# Nanobody variants against ribonuclease P protein

The target was the ribonuclease P protein component from Flavobacteriales.

Target sequence: MSATFGKDEKLKSRKAIERLFTDSRSYSVYPLRIVYRVSEQEKNQFAVSVSKKRFKLAVDRNKMKRRIREAYRLNKTLLDNSPLRYEMMVIYLSKDKNSFLEIEKAMQVILKKLVSVSNAH

Starting nanobody, numbered sequentially along the chain: EVQLVESGGGLVQPGGSLRLSCAASGFTFILASMSWVRQAPGKGLEWIGRIDDDGDKDYNPSLKSLVTISRDNSKNTLYLQMNSLRAEDTATYYCARSLEVDVPGYEPEIIWGQGTTVTVSS

This is the structural model for those sequences.
């Protein structure tokens, strides 16, 4: 199983991002929040946001974004248990530099919950 | 469409109190950062404060003792409580929405309301 995160899996469209803030669902598993909607495409698309509120320095924000993307990349195959595909944004909620292990555990819970909600119809 | 509609302005006597409301629609309110800004006649814009999606607040230090910002996410409404009003608080009061996102290639728009006018006069 390849743990890649290709260009077409990144959520980049202005319209797609705007849809997440007008027509979406969300829930939190500290230190992460997921905002998501069912995708019209046959691909999952993923974005990460770490705001200036959490870290003033861009280098710190980029470090945390990289940890979150890596956690997603290594665990995104959990979504293969869902017939649906999603447009997703994960928002970092902490002012602390949580470890990769903490972030990965939260990501796993987030992705399993997303599959569980979808399968319950 | 994203809309912000302020209300609660009007004439008030010096020393009085007033609560302004900002009704929001067309976006997921609980994910937004919300701000109050005012403009006195003939003056520039003056930032009053902000309340984030998690309830964290920041205020203009010169106004901090006079105002309280709050939000009711179940009603999609932002509030500004003003106390001990003075003539210099006469202004048009605006609410604004921003999104605290850091995604390459995406710059979220700040959305402004139409404003509500507060006049403090004897």
């Amino acid at each position: 199983m390849s743990a890649t995160f290709g260009k077409d899996e990144k959520l980049k469209s202005r319209k797609a991002i705007e849809r997440l803030f007008t027509d979406s669902r969300s829930y939190s598993v500290y230190p992460l929040r997921i905002v998501y909607r069912v995708s019209e495409q046959e691909k999952n698309q993923f974005a990460v946001s770490v705001s200036k509120k959490r870290f003033k320095l861009a280098v710190d924000r980029n470090k945390m974004k990289r940890r979150i993307r890596e956690a997603y990349r290594l665990n995104k195959t959990l979504l293969d248990n869902s017939p649906l595909r999603y447009e997703m944004m994960v928002i970092y909620l902490s002012k602390d530099k949580n470890s990769f292990l903490e972030i990965e555990k939260a990501m796993q819970v987030i992705l399993k919950k997303l599959v569980s909600v979808s399968n319950a119809h | 469409e994203v809309q912000l509609v302020e209300s609660g302005g009007g004439l008030v006597q010096p020393g009085g109190s007033l609560r302004l409301s900002c009704a929001a629609s067309g976006f997921t309110f609980i994910l937004a950062s919300m701000s109050w800004v005012r403009q006195a006649p003939g003056k520039g814009l003056e930032w009053i404060g902000r309340i984030d999606d998690d309830g964290d607040k920041d205020y203009n230090p010169s106004l901090k003792s006079l105002v309280t910002i709050s939000r009711d996410n179940s009603k999609n409404t932002l509030y500004l409580q003003m106390n001990s009003l003075r003539a210099e608080d006469t202004a048009t009061y605006y609410c604004a929405r921003s999104l605290e996102v850091d995604v390459p290639g995406y710059e979220p728009e700040i959305i402004w309301g139409q404003g509500t006018t507060v006049t403090v006069s004897s």

All structures, and every gain, loss or tie described here, are computational estimates rather than measurements.

## Phe27Leu and Glu100Asp

The first variant paired Phe27Leu in the nanobody's CDR1 loop with Glu100Asp in CDR3. Phe27 had only grazed target Phe21 and Thr22, while Glu100 brushed target Ser49 and Ser51.

Predicted affinity increased, and this variant became the baseline. Leu27 remained peripheral, but Asp100 formed a hydrogen bond with target Ser51, suggesting that the shorter acid placed its carboxylate better. Neighboring contacts also shifted, and neither swap could be credited alone.

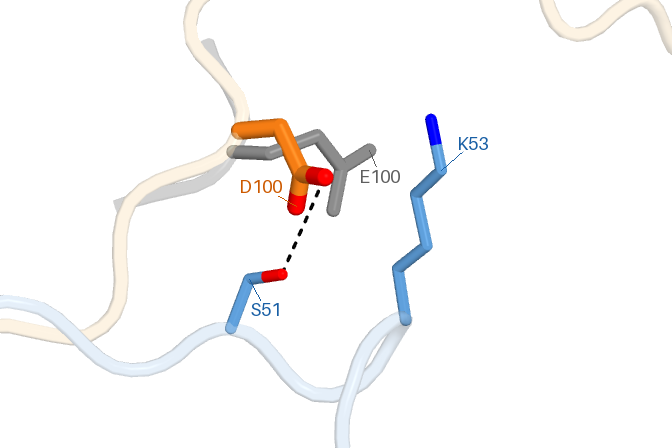
Glu100Asp beside target Ser51 and Lys53, with the old side chain in gray, the new one in orange and target residues in blue. Throughout, dashed lines are the polar contacts of just the one model drawn; the text goes by what most predictions agree on, which may be fewer bonds.

## Ile30Ser and Glu109Lys

Ile30Ser replaced a CDR1 residue in faint contact with target Ser26 and Arg33. Glu109Lys reversed a CDR3 charge: Glu109 had hydrogen-bonded through its backbone to target Glu18, with their negative side chains close together.

The predicted effect was positive, and both swaps joined the baseline. Ser30 made no lasting target contact, and Lys109 only skimmed Glu18. Relief of charge repulsion was a plausible explanation, although Ile30Ser may also have contributed.

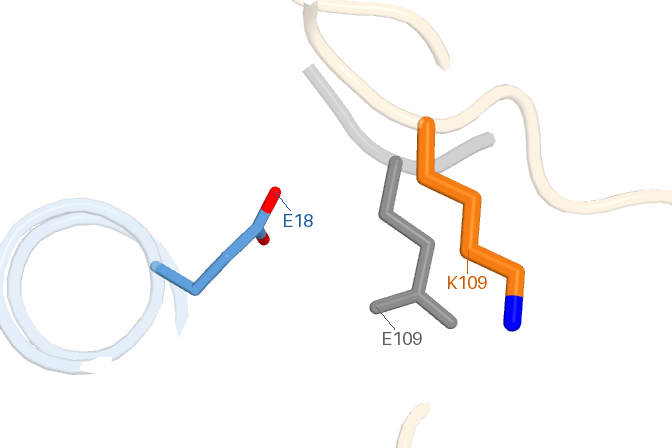
Glu109Lys next to target Glu18.

## Asp53Glu

Asp53Glu lengthened a CDR2 acid that had formed a salt bridge with target Arg33.

Predicted binding was essentially unchanged, so the baseline kept Asp53. Glu53 paired with target Lys53 instead, while binder Asp54 picked up Arg33 and binder Asp56 lost its bridge to Lys53. The acidic loop seemed able to trade partners at little net cost.

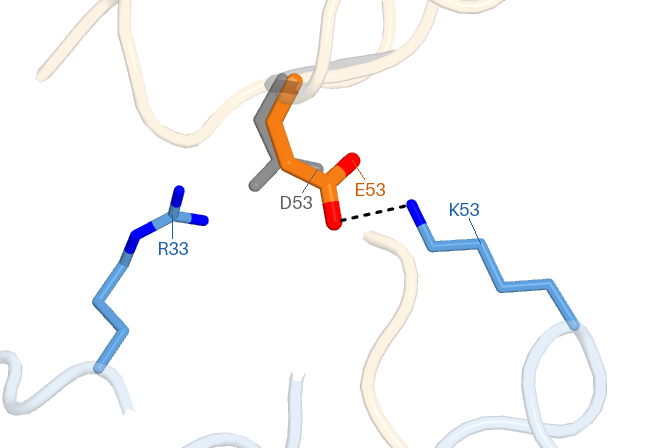
Asp53Glu with target Arg33 and Lys53.

## Asp56Glu and Tyr106Val

This variant combined Asp56Glu in CDR2 with Tyr106Val in CDR3. Asp56 had rested against target Lys53 in a salt bridge. Tyr106 had lain across target Arg14, Ile17 and Glu18, hydrogen-bonding to the last.

Predicted affinity fell, and the baseline stood. Glu56 kept the bridge but lost the packing, while Val106 reached Arg14 and Ile17 but no longer Glu18. Valine, small and lacking a hydroxyl, probably covered this helix less well, though either swap could have hurt.

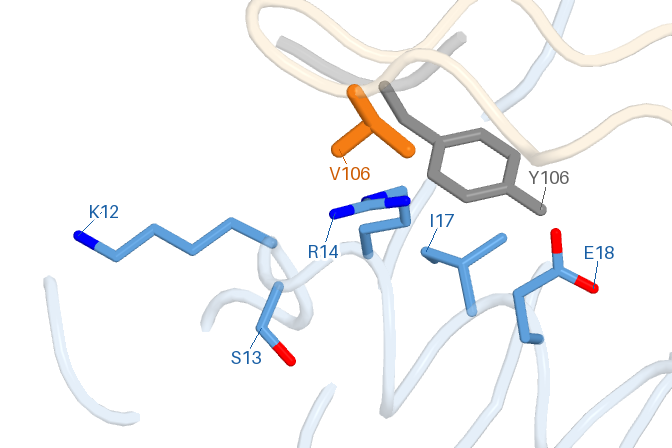
Tyr106Val near target Arg14, Ile17 and Glu18.

## Asp54Ala and Lys109Arg

Asp54Ala in CDR2 came with Lys109Arg in CDR3. Asp54 had formed salt bridges with target Lys53 and Arg54, whereas Lys109 had scarcely met target Glu18.

The pair was computed to be unfavorable and was set aside. Ala54 had no stable target partner, binder Asp56 lost its bridge to Lys53, and Arg109 stayed marginal. Reduced attraction to the basic target loop was the likelier cause, but the swaps were not tested separately.

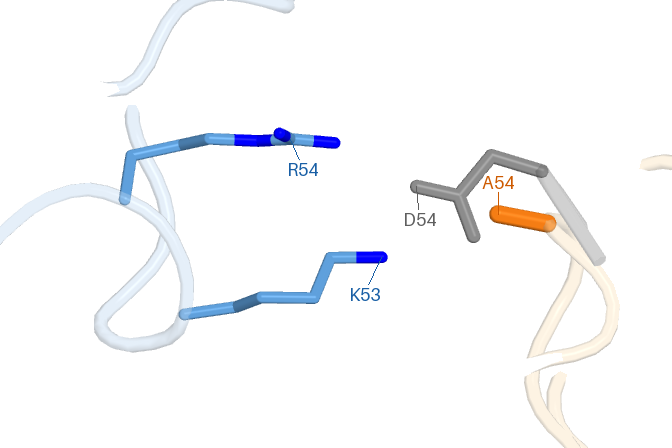
Asp54Ala alongside target Lys53 and Arg54.

## Val103Phe

Val103Phe put an aromatic ring in CDR3, where valine had nestled against target Ser49 and Met89.

Predicted binding was weaker, so Val103 stayed. Phe103 lay against target Lys12, Ile17 and Ala47 instead. The ring may have been too bulky for valine's place on the strands, and its new contacts apparently did not compensate.

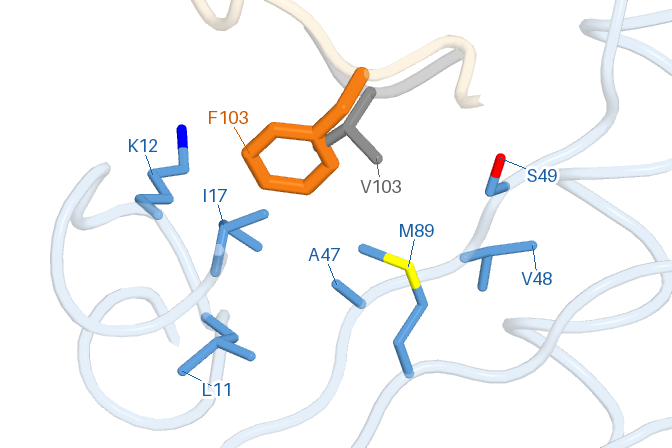
Val103Phe among target residues including Lys12, Ile17, Ala47, Ser49 and Met89.

## Leu31Gly

In CDR1, Leu31Gly removed a side chain that had sat against target Phe21 and Val35.

Predicted affinity fell sharply, and the baseline retained leucine. Gly31 hardly reached Phe21, and extra packing by binder Thr28 and Val101 did not make up the difference. Glycine probably left a hydrophobic patch uncovered and may also have loosened the loop.

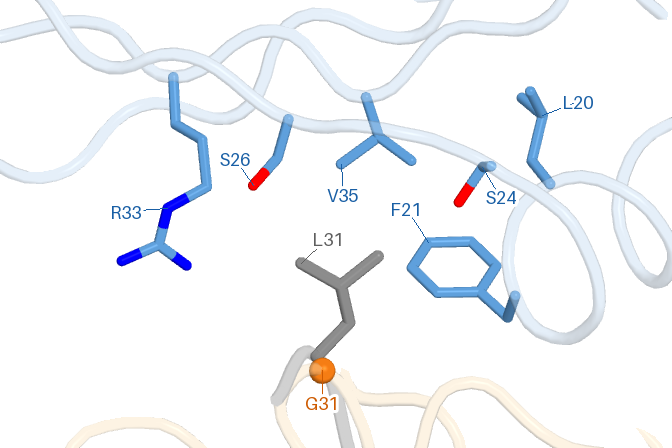
Leu31Gly with target Phe21, Val35 and their neighbors.

## Asp56Trp and Asp100Gln

Asp56Trp and Asp100Gln exchanged acids in CDR2 and CDR3 for larger, neutral residues. Asp56 had packed and paired with target Lys53, and Asp100 had hydrogen-bonded to target Ser51.

The predicted effect was negative, and neither swap was kept. Trp56 merely brushed Lys53, while Gln100 grazed target Ser49 and Ser51 without the hydrogen bond. Glutamine thus resembled the original glutamate, consistent with a preference for a shorter side chain, although the lost salt bridge could equally explain the result.

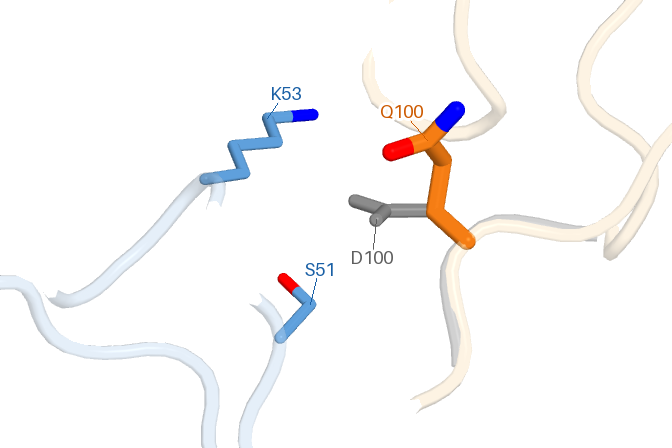
Asp100Gln beside target Ser51 and Lys53.

## Val101Lys

Val101Lys introduced a positive charge into CDR3, where valine had leaned on target Phe21 and Ser49.

The swap was computed to be strongly unfavorable, leaving the baseline unchanged. Lys101 still packed against the target, at Phe21 and Ile91, and binder Thr28 even gained contacts. The likely penalty was drawing a charged group out of water into hydrophobic surroundings, on an already basic target.

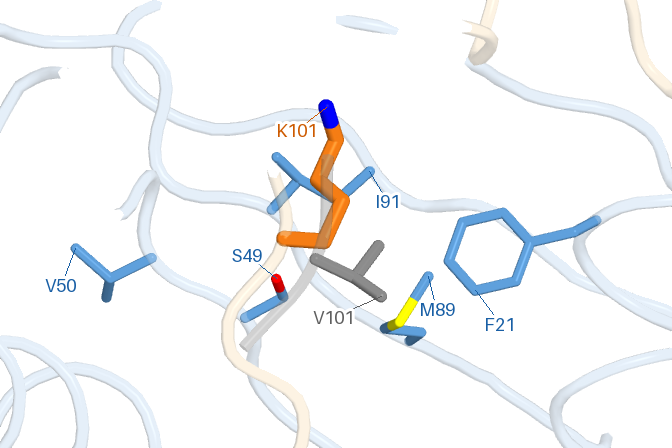
Val101Lys amid target residues including Phe21, Ser49 and Ile91.

## Leu99Pro

Leu99Pro changed another CDR3 residue that had pressed against target Phe21.

Predicted affinity decreased, and Leu99 remained. Pro99 made only glancing contact with Phe21. Proline's compact ring probably lacked leucine's reach, and its restricted backbone may have suited the loop poorly.

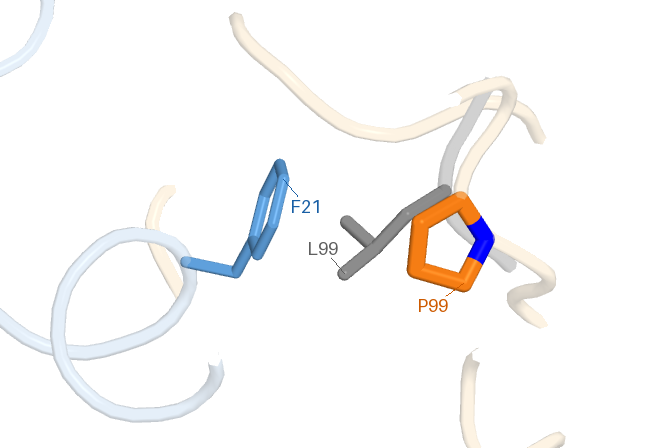
Leu99Pro next to target Phe21.

## Leu31Ile and Arg97Phe

Leu31Ile in CDR1 was combined with Arg97Phe in CDR3. Leu31 had covered target Phe21 and Val35, while Arg97 had formed a salt bridge with target Glu18.

Predicted binding was much weaker, and the pair was dropped. The nanobody could not be placed reliably on the target, so no new contacts could explain the result. Phenylalanine cannot form a salt bridge, and isoleucine branches closer to the backbone than leucine; either difference might have mattered.

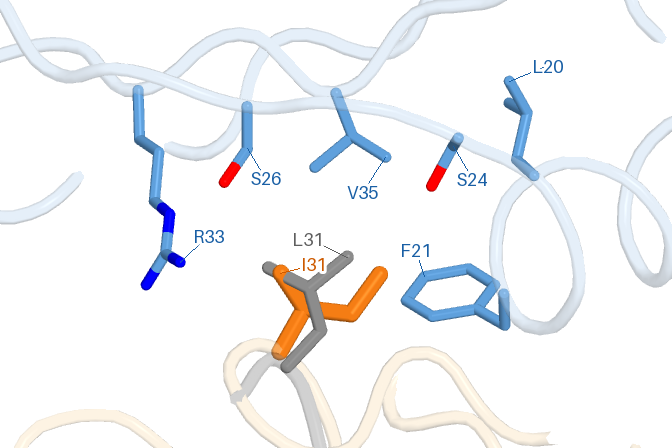
Leu31Ile with target residues including Phe21 and Val35.

## Gly26Leu

Gly26Leu added a side chain in CDR1, where glycine had lightly touched target Thr22.

The predicted effect was negative, so the baseline kept glycine. Leu26 still only skirted Thr22. Nearby, binder Thr28 lost its backbone-to-backbone hydrogen bond with target Phe21, although it and binder Leu27 gained other contacts. Glycine may have allowed a loop shape that leucine could not readily adopt.

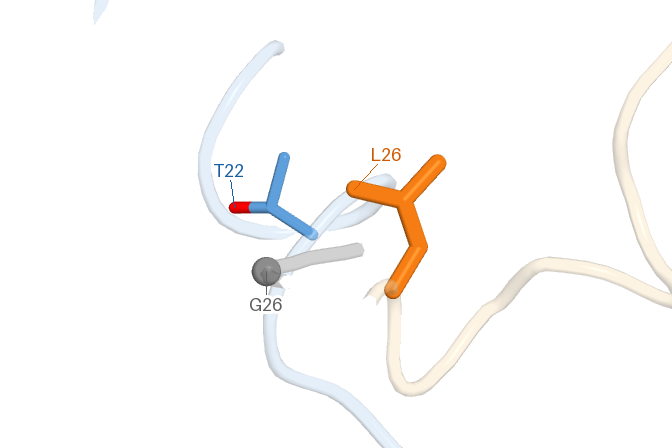
Gly26Leu near target Thr22.

## Thr28Ile

Thr28Ile replaced a polar CDR1 side chain with a hydrophobic one. Thr28 had hydrogen-bonded to target Ser24 and, backbone to backbone, to target Phe21.

Predicted affinity rose, and Ile28 entered the baseline. It preserved the backbone bond and settled against target Phe21, Thr22, Asp23 and Ser24. Isoleucine shares threonine's branching but offers more nonpolar surface, and that broader packing probably outweighed the lost bond to Ser24.

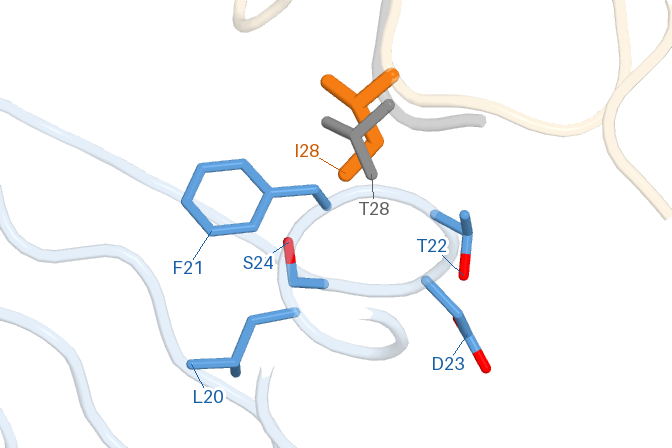
Thr28Ile along the target stretch from Leu20 to Ser24.

## Leu27Trp

Leu27Trp enlarged a CDR1 residue at the fringe of target Phe21 and Thr22.

Predicted affinity decreased, and Leu27 was retained. Trp27 was just as peripheral, so its own contacts did not explain the outcome. Among several shifts elsewhere, binder Arg97 and Asp56 lost their bridges to target Glu18 and Lys53, respectively. The bulky ring may have disturbed how the nanobody sat.

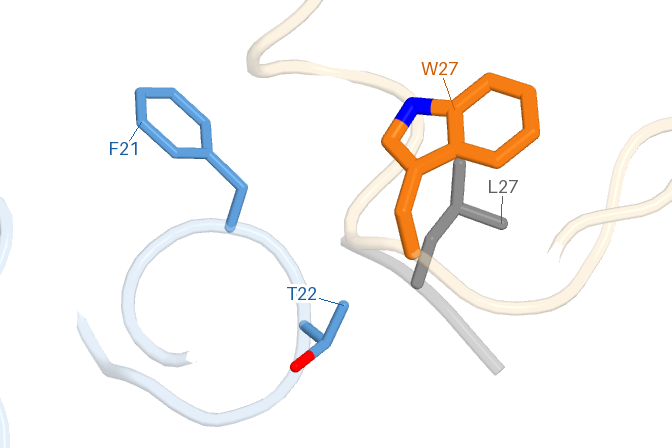
Leu27Trp beside target Phe21 and Thr22.

## Leu99Ile and Pro108Gly

Leu99Ile and Pro108Gly both altered CDR3. Leu99 had rested on target Phe21, and Pro108 had made slight contact with target Glu18.

The combination was computed to be unfavorable, and the baseline held. Ile99 packed against Glu18 and Phe21, while Gly108 brushed target Arg14 and Glu18. Binder Asp100 lost a salt bridge to target Lys53, and binder Val103 moved from target Met89 to Ile17. Altered branching or added flexibility could have rearranged the loop.

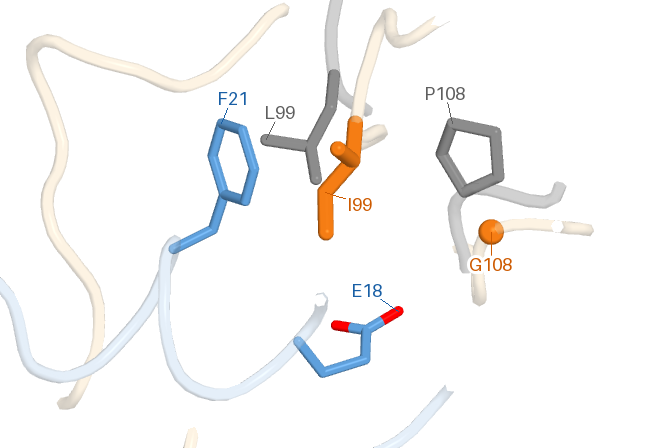
Leu99Ile and Pro108Gly with target Glu18 and Phe21.

## The resulting design

The best design carried Phe27Leu, Thr28Ile, Ile30Ser, Glu100Asp and Glu109Lys. Its predicted binding was much stronger than the starting nanobody's, with moderate confidence in the modelled interface.

Final sequence: EVQLVESGGGLVQPGGSLRLSCAASGLIFSLASMSWVRQAPGKGLEWIGRIDDDGDKDYNPSLKSLVTISRDNSKNTLYLQMNSLRAEDTATYYCARSLDVDVPGYEPKIIWGQGTTVTVSS

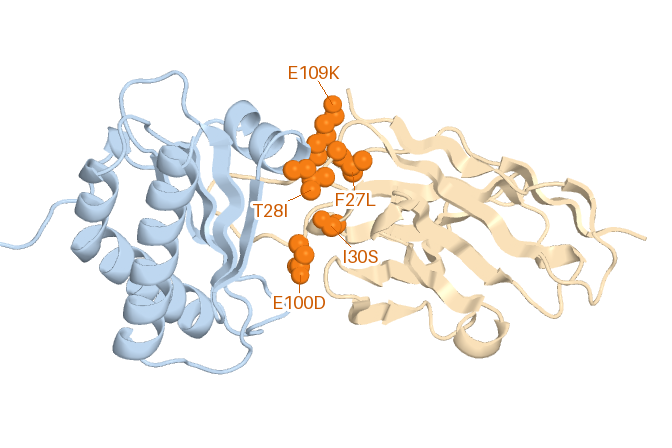
The final complex, with the target in pale blue, the nanobody in pale orange and side chains that differ from the start as orange spheres.

## What this target wants from a binder

The predictions favored aliphatic side chains around target Phe21, supplied by binder Ile28, Leu31, Leu99 and Val101. Removing the side chain at 31 and placing lysine at 101 were the costliest single swaps. Nearby, position 103 preferred compact valine to phenylalanine.

Around that core, they favored complementary polar groups. Binder Asp52, Asp53, Asp54 and Asp56 met the basic patch of target Arg33, Lys53 and Arg54. Binder Asp100 engaged target Ser51 and Lys53, and the never-varied Asp102 bridged to target Arg61 and Lys65. Acidic target Glu18 was served by binder Arg97 and Tyr106, with lysine in place of an acid at 109. These polar preferences were less certain, since they rested mostly on paired swaps.

The predictions argued against stripping acids from the binder's charged patch, putting proline at 99, or adding bulk at 26 and 27, where larger side chains found no more target surface to cover.